# Reading the interface between a minibinder and an HPr domain

The starting design is a 74-residue, three-helix minibinder set against an HPr domain-containing protein from Spirochaetota. Every structure and outcome here is computed, and none is measured.

Target sequence: MVRKKAVIKNKAGIHVRPTGVIINSVKNINASIVVRAKGMESDLKDHVSLLAMGLLQGDTVEIIVSGDNEEEVGEKIKELFEKKYDFPPRSEVQP

Starting binder: PSAKELLEELAPVAKRFMELMKEAGSKDAINMAKTALEQLQEMYKTGSVSEAKLMELIRRVKKQIKADIEMYLQ

This is the structural model for those sequences.
């Protein structure tokens, strides 16, 4: 069993599009996955439970993985939650 | 508002998002929104969570879908 922490970096948080990316990225992993934040939890198999967490930039997520390649799986999930999914504002792209 | 009324309000918002994601070519976003709506409807049908909890979940999901719509349309 491994425990890791992630801090949400996406400016708009983990909204519909990032939720879909995360669920799809882990759906074929054979390890037991639980994430916890804000007194809620999700096993990343239930779209509503993850989306309803309302994870915002700066929120901390606890990641708990047990099973095959648990250290690598835990690190992958941490990266998925810390990824920046949104496009940068147009003012930043063209100064 | 009741949980049923909130679900009825969520459905057209989710449908609008799915139509926009079809234009964007994002099957994953369509499937996610559809699955989330179906899961909430099942919770309502089965009573697997309290009405207060279900209403909270619906409001959170609706808020997130509306935020995605707004970001796409900017």
């Amino acid at each position: 069993m491994v425990r890791k922490k992630a801090v949400i970096k996406n400016k708009a948080g983990i909204h519909v599009r990032p939720t879909g990316v995360i669920i799809n990225s882990v759906k074929n992993i054979n390890a037991s996955i639980v994430v916890r934040a804000k007194g809620m939890e999700s096993d990343l198999k239930d779209h509503v439970s993850l989306l309803a967490m309302g994870l915002l930039q700066g929120d901390t997520v606890e990641i708990i993985v047990s099973g095959d390649n648990e250290e690598e799986v835990g690190e992958k999930i941490k990266e998925l939650f810390e990824k920046k999914y949104d496009f940068p504002p147009r003012s930043e792209v063209q100064p | 508002p009741s949980a049923k009324e909130l679900l009825e309000e969520l459905a057209p918002v989710a449908k609008r998002f799915m139509e926009l994601m079809k234009e964007a070519g994002s099957k994953d976003a369509i499937n996610m929104a559809k699955t989330a709506l179906e899961q909430l409807q099942e919770m309502y049908k089965t009573g697997s969570v309290s009405e207060a909890k279900l209403m909270e979940l619906i409001r959170r999901v609706k808020k997130q879908i509306k935020a995605d719509i707004e970001m796409y349309l900017q």

The binder's second and third helices supply most of the contacts. They lie across two stretches of the target, one around His15 and Val16, the other from Asp46 to Ala52. Each mutant is compared with the baseline, the best design up to that point. Substitutions are always in the binder, and target residues are identified as such.

## 1. What happens when Leu40 changes to Tyr?

Predicted binding is weaker. Leu40, in helix 2, rests against target Val48, whereas the mutant has no reliably modelled position on the target. The larger, hydroxyl-bearing ring may not fit this nonpolar spot. The starting design remains the baseline.

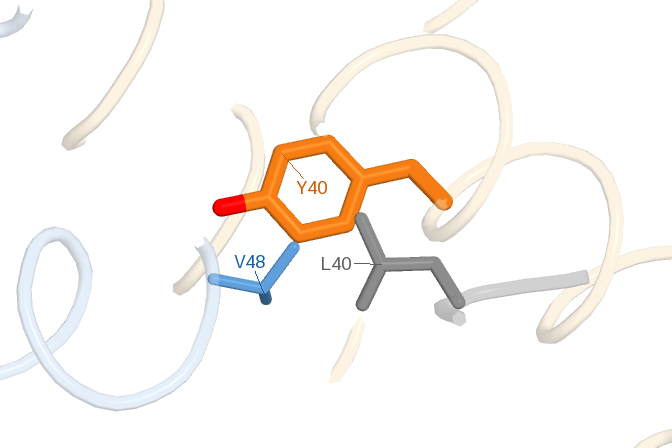
Leu40 to Tyr beside target Val48, with the old side chain gray, the new one orange and target residues blue. Each close-up shows one of several predicted models, with close polar atoms joined by dashes; a bond that most other predictions lack is treated as absent in the text.

## 2. How do Met32 to Ala and Lys62 to Met fare together?

Computed binding goes up sharply. In helix 2, Met32 spreads over target Val16, Thr19, Gly20, His47 and Leu51, while alanine reaches only Val16. Position 62, in helix 3, has no lasting target contact with either residue. A smaller residue at 32 may let the helix settle more comfortably, though neither substitution is tested alone. Both enter the baseline.

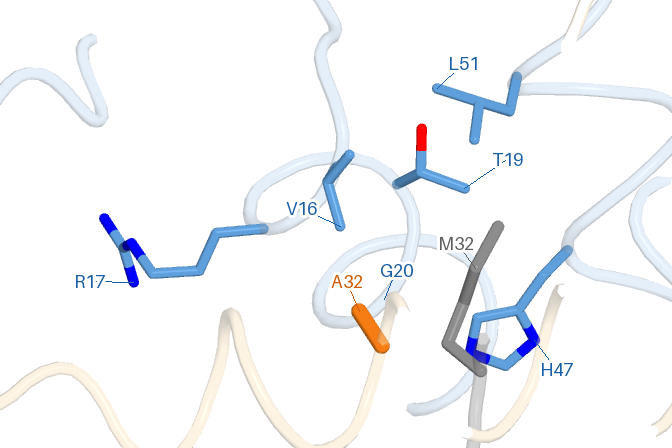
Met32 to Ala, with target Val16, Arg17, Thr19, Gly20, His47 and Leu51.

## 3. What does Asp28 to Tyr do?

It brings a large predicted gain. Asp28, in helix 2, touches target Arg17. The tyrosine instead lies against target Gly20 and Asn24 and hydrogen-bonds to the latter, plausibly because glycine leaves room for a ring. Other contacts shift too: binder Met21 now meets target Arg17, and binder Glu23 meets target Arg90. Tyr28 is carried forward.

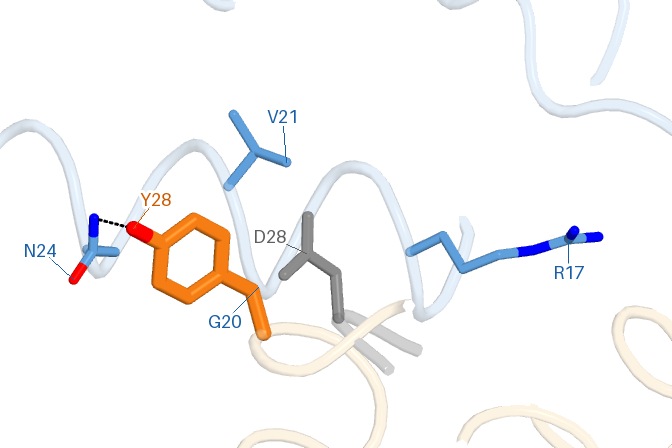
Asp28 to Tyr, with target Arg17, Gly20, Val21 and Asn24.

## 4. What follows from Ala36 to Val with Leu73 to Gln?

The mutant comes out far behind in the prediction. Ala36, in helix 2, only grazes the target, while valine presses on target His47 and Val48. In helix 3, glutamine gives up the contact Leu73 makes with target Arg90. Crowding at 36 or lost packing at 73 could be responsible, and neither substitution is kept.

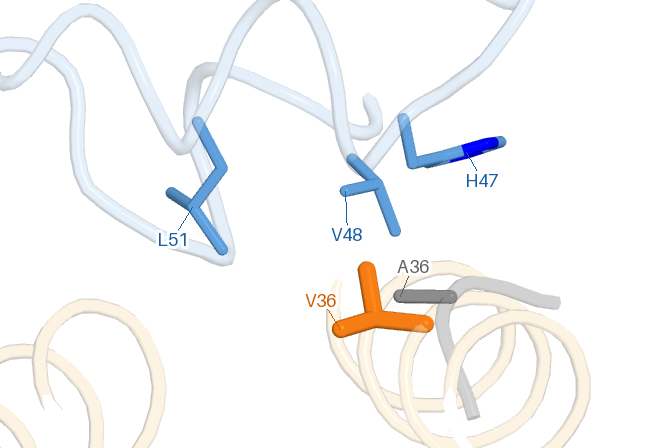
Ala36 to Val, with target His47, Val48 and Leu51.

## 5. How does the binder respond to Ala32 to Arg and Tyr72 to Arg?

The modelled interaction gets much weaker. In the baseline, Ala32 touches target His47, while Tyr72 in helix 3 lies against target Pro89, Arg90 and Val93 and shares a backbone hydrogen bond with Arg90. The mutant cannot be placed with confidence. Bulk at 32 and positive charge near the target's arginines are both plausible causes. The baseline stands.

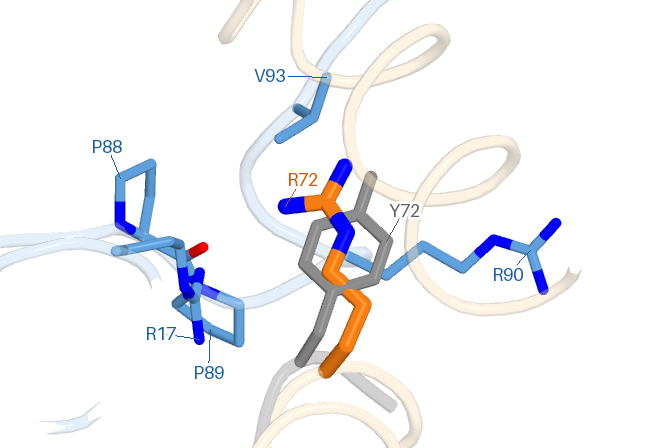
Tyr72 to Arg, laid onto the earlier design's pose, with target Arg17, Pro88, Pro89, Arg90 and Val93.

## 6. What is the effect of Met55 to Lys?

Computed binding is essentially unchanged. Neither side chain at this helix 3 position makes a persistent target contact, which probably explains why the added charge is tolerated. Met55 stays.

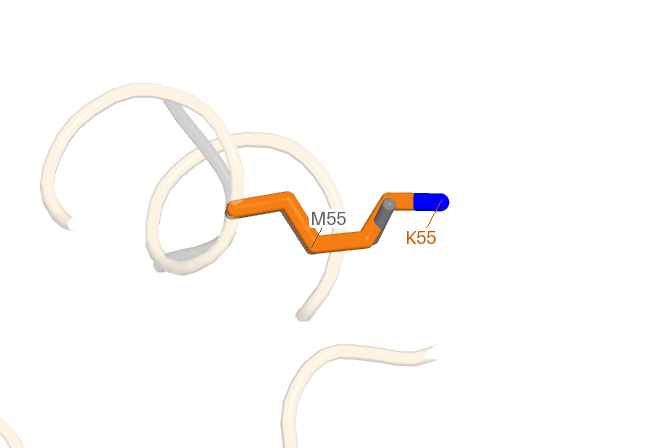
Met55 to Lys, with no target residue close enough to be drawn.

## 7. Where do Gln64 to His and Leu73 to Glu leave the design?

Predicted binding is far weaker. Like Gln64 in helix 3, histidine touches target Leu51 and hydrogen-bonds to its backbone. Glu73 replaces leucine's packing on target Arg90 with a salt bridge. These local contacts do not explain the drop, although binder Met21 and Glu23 lose packing and binder Asp68 loses its hydrogen bond to the target's Arg17 backbone. The pair is dropped.

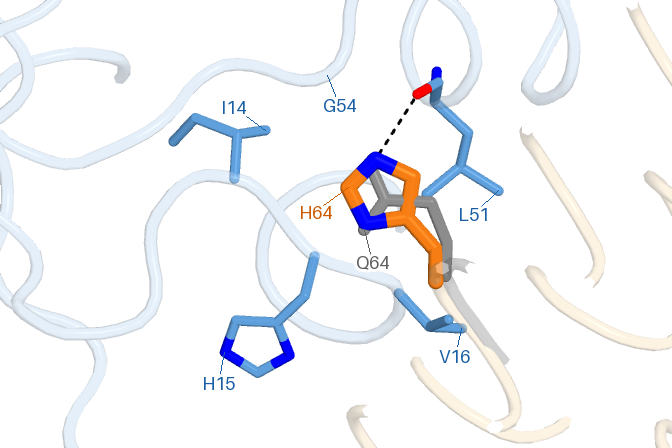
Gln64 to His, with target Ile14, His15, Val16, Leu51 and Gly54.

## 8. What happens with Asp68 to Lys?

The result is a large predicted loss. Asp68, in helix 3, hydrogen-bonds to target His15 and the backbone of Val16 and Arg17, and forms a salt bridge with Arg17. Backbone NH groups at the start of a helix suit a carboxylate. Lysine cannot accept those bonds and brings the opposite charge, which probably explains why no dependable complex emerges. Asp68 is retained.

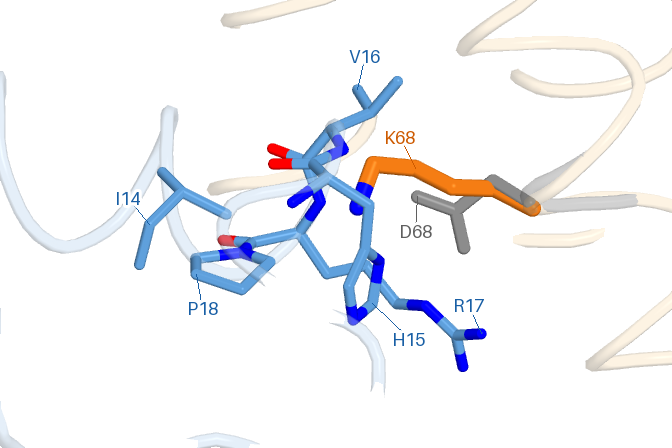
Asp68 to Lys, laid onto the earlier design's pose, with target Ile14, His15, Val16, Arg17 and Pro18.

## 9. What about Leu57 to Lys with Asp68 to Val?

Computed binding goes down steeply, and the binder's placement becomes uncertain. Lysine puts a charge where Leu57, in helix 3, meets nonpolar target Val48. Valine has no side-chain oxygen to continue Asp68's hydrogen bonds. Either could be damaging, and the baseline keeps neither.

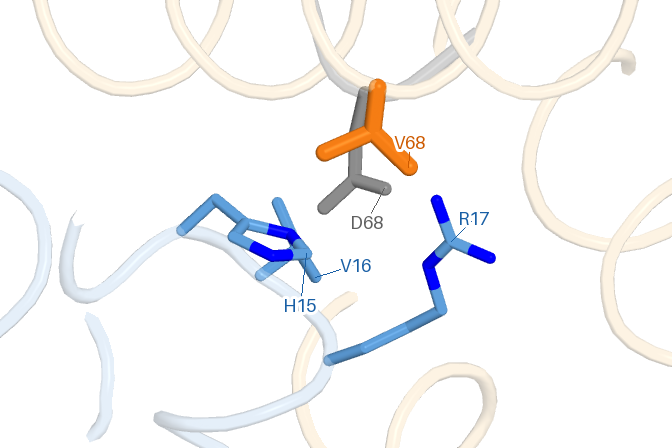
Asp68 to Val, laid onto the earlier design's pose, with target His15, Val16 and Arg17.

## 10. How does Leu57 to Met compare?

It comes out well behind in the prediction. Methionine only brushes target Val48, where leucine sits firmly. Farther away, binder Met21 loses its contact with target Arg17, and binder Asp68 loses its salt bridge and backbone hydrogen bond there. Leucine's branched shape seems to matter as well as its hydrophobicity, and it stays.

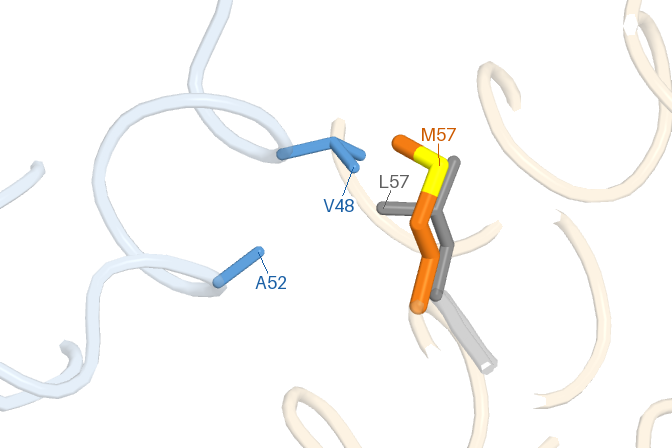
Leu57 to Met, with target Val48 and Ala52.

## 11. What does Arg60 to Glu change?

The modelled interaction gets markedly weaker. Arg60, in helix 3, donates a hydrogen bond to the backbone of target Ala52. Glutamate still touches Ala52 but cannot donate to a carbonyl. That lost bond may loosen the whole fit, since contacts with target Arg17 and Arg90 also slip. Arg60 remains.

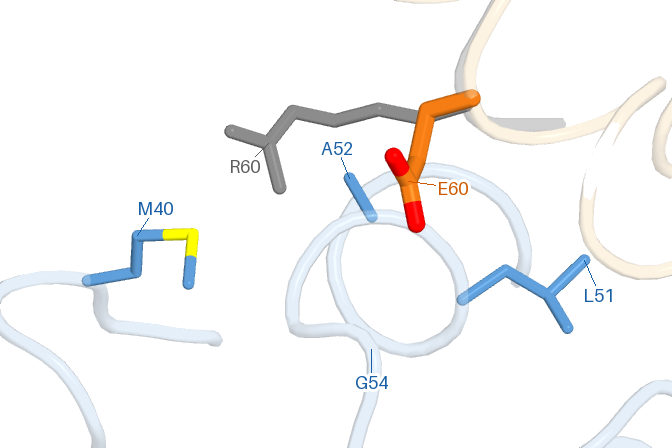
Arg60 to Glu, with target Met40, Leu51, Ala52 and Gly54.

## 12. What comes of Leu20 to Phe, Asp68 to Tyr and Tyr72 to Glu?

They give a large predicted loss and no trustworthy binding arrangement. Leu20, in helix 1, only skims target Arg90. The other substitutions remove the carboxylate beside target His15 and the ring beside target Pro89, so these seem likelier causes, though their effects cannot be separated. None is adopted.

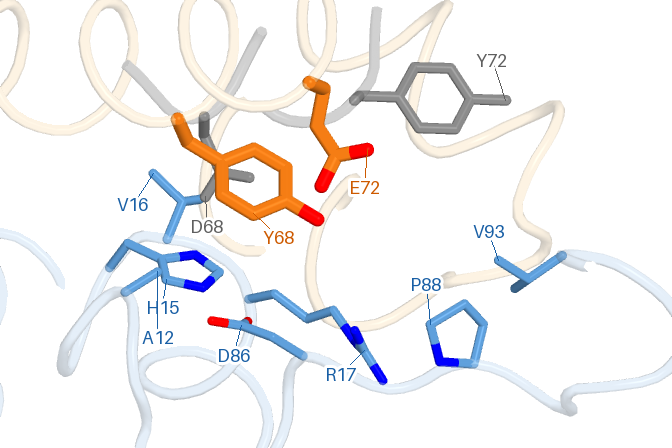
Asp68 to Tyr and Tyr72 to Glu, with target Ala12, His15, Val16, Arg17, Asp86, Pro88 and Val93.

## 13. How do Leu20 to Trp and Tyr72 to Gln perform?

Predicted binding is much weaker. Trp20 finds no stable target contact. Gln72 abandons the tyrosine's contacts with target Pro89, Arg90 and Val93 and just grazes target Arg17, while binder Glu23 loses its salt bridge to target Arg90. The missing ring may be the cause, but tryptophan's bulk could contribute. The baseline is unchanged.

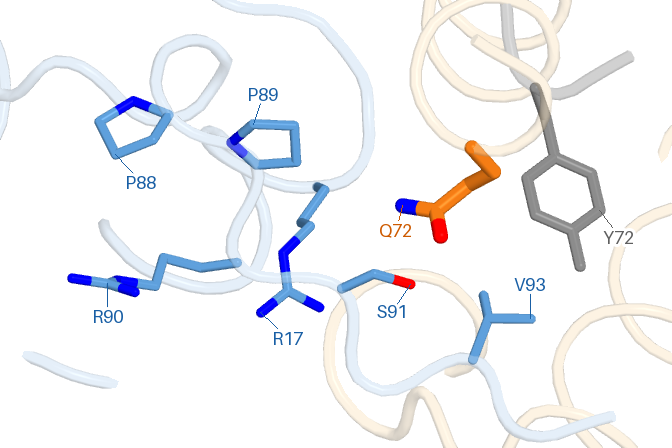
Tyr72 to Gln, with target Arg17, Pro88, Pro89, Arg90, Ser91 and Val93.

## 14. What results from Ser26 to Asp, Tyr28 to Asn and Tyr72 to Phe?

The mutant comes out ahead in the prediction. Ser26, in the loop between helices 1 and 2, has no regular target contact, whereas aspartate forms a salt bridge with target Arg17 as binder Asp68 loses its own. Asn28 still touches target Gly20 and Asn24, without the hydrogen bond. Phe72 preserves the tyrosine's contacts, suggesting that the hydroxyl is dispensable. The new salt bridge may help, but the gain belongs to the whole set, which becomes the baseline.

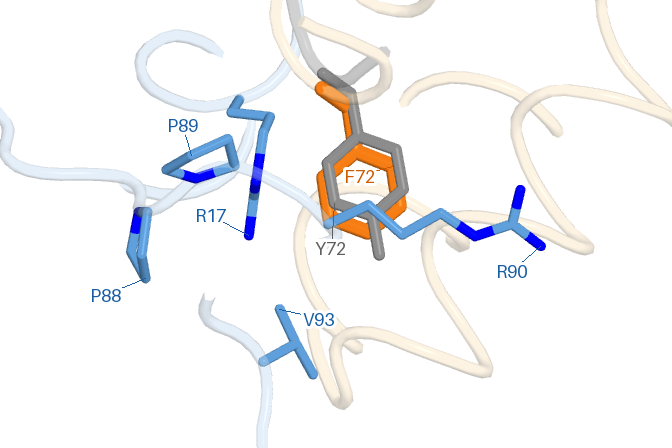
Tyr72 to Phe, with target Arg17, Pro88, Pro89, Arg90 and Val93.

## 15. What do Phe17 to Tyr and Glu23 to Asp do?

Computed binding stays about level. Both lie in helix 1. Tyr17 touches target Val16 as phenylalanine does, while the shorter Asp23 loses the salt bridge to target Arg90 and merely brushes target Val93 and Gln94. That bridge therefore appears nonessential here. The baseline keeps Phe17 and Glu23.

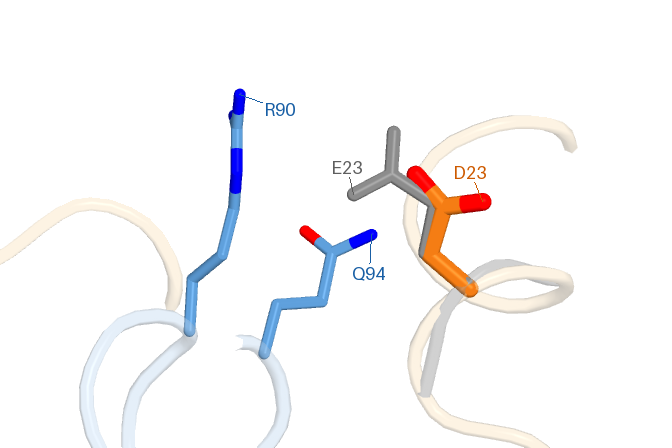
Glu23 to Asp, with target Arg90 and Gln94.

## 16. How do Met21 to Ile, Glu23 to Met and Leu57 to Phe turn out?

Computed binding goes down substantially. In helix 1, Ile21 loses methionine's contact with target Arg17, and Met23 loses glutamate's pairing with target Arg90. Phe57 keeps the contact with target Val48 and adds target Ala52. Lost packing in helix 1 or an awkward fit of the ring could explain the result. The substitutions are set aside.

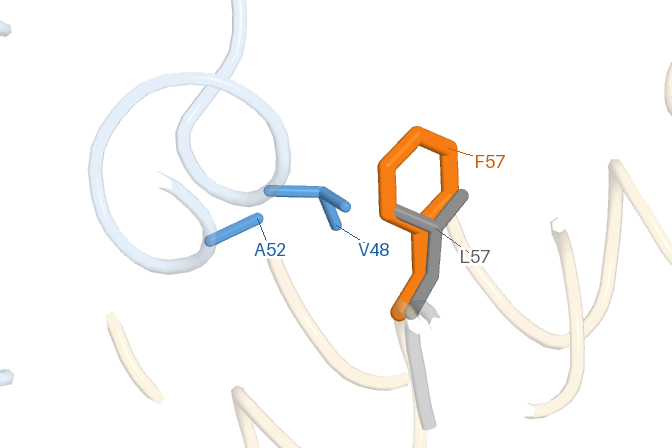
Leu57 to Phe, with target Val48 and Ala52.

## 17. What happens with Leu40 to Val and Ile65 to Lys?

The modelled interaction gets far weaker, with no convincing placement of the binder. Valine may be too short to reach target Val48 as Leu40 does. Ile65, in helix 3, lightly touches target Val16, so lysine may bring a charge into nonpolar surroundings. Neither is carried forward.

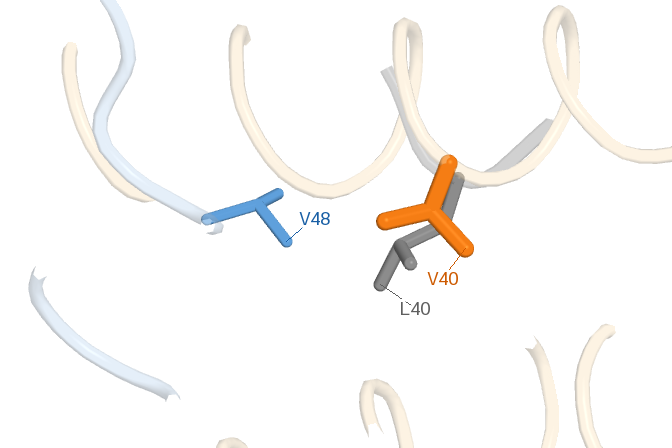
Leu40 to Val, laid onto the earlier design's pose, with target Val48.

## 18. What is the outcome of Asp68 to Glu with Phe72 to Glu?

There is a predicted loss. Glu68 preserves aspartate's hydrogen bonds to target His15, Val16 and Arg17. Glu72 forms a salt bridge with target Arg17 and has a backbone hydrogen bond to target Arg90, but loses the ring's packing on target Pro89, Arg90 and Val93. That trade is the likelier cause, though it is not isolated. The baseline holds.

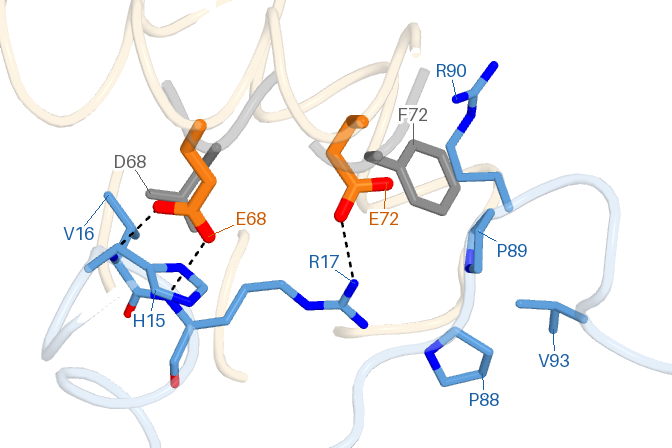
Asp68 to Glu and Phe72 to Glu, with target His15, Val16, Arg17, Pro88, Pro89, Arg90 and Val93.

## 19. What follows from Asp26 to Glu, Asp68 to Gln and Leu73 to Phe?

Predicted binding is much weaker. Glu26 keeps the salt bridge to target Arg17 and also reaches target Phe87, while Phe73 touches target Arg90 as leucine does. Gln68 still bonds to target His15 but loses the backbone hydrogen bonds to target Val16 and Arg17, making the missing carboxylate the leading suspect. None of these is kept.

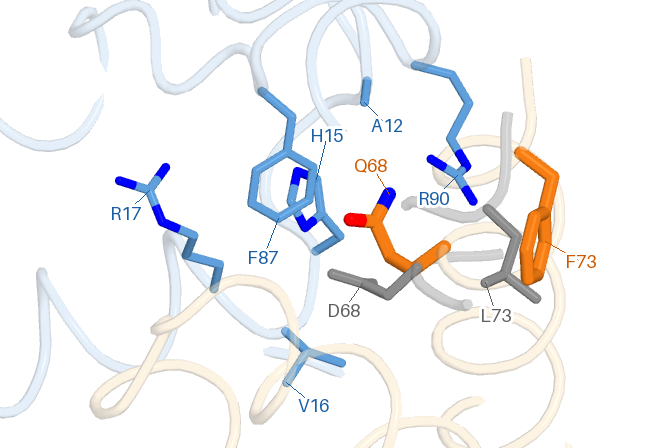
Asp68 to Gln and Leu73 to Phe, with target Ala12, His15, Val16, Arg17, Phe87 and Arg90.

## The resulting design

The best design overall is mutant 14. It differs from the start by Ser26 to Asp, Asp28 to Asn, Met32 to Ala, Lys62 to Met and Tyr72 to Phe. Its predicted binding is far stronger than the start's, and its interface is modelled with confidence.

Final binder: PSAKELLEELAPVAKRFMELMKEAGDKNAINAAKTALEQLQEMYKTGSVSEAKLMELIRRVMKQIKADIEMFLQ

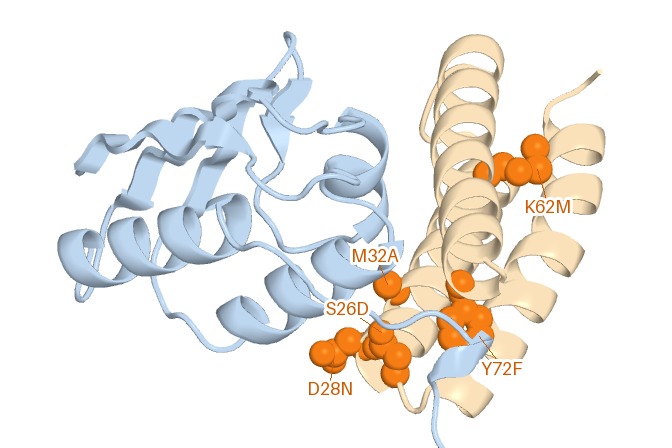
The whole final complex, with the target pale blue, the binder pale orange and side chains that differ from the start as orange spheres.

## What this target wants from a binder

The predictions favor a carboxylate at binder position 68, with aspartate the best supported, facing target His15 and the Val16 and Arg17 backbone. Around target Val48 they favor leucines at 40 and 57, and at target Ala52 a hydrogen-bond donor such as Arg60. An aromatic ring at 72 suits target Pro89, Arg90 and Val93, with Leu73 alongside. Tyrosine or asparagine at 28 fits against target Gly20 and Asn24. Small residues at 32 and 36, and Asp26 near target Arg17, are also favored, though only on evidence from combined substitutions.

The predictions argue against positive charge at 68, negative charge at 60, reshaping the leucines around target Val48, and trading the nonpolar packing at 72 or 73 for polar side chains, even ones that form a salt bridge.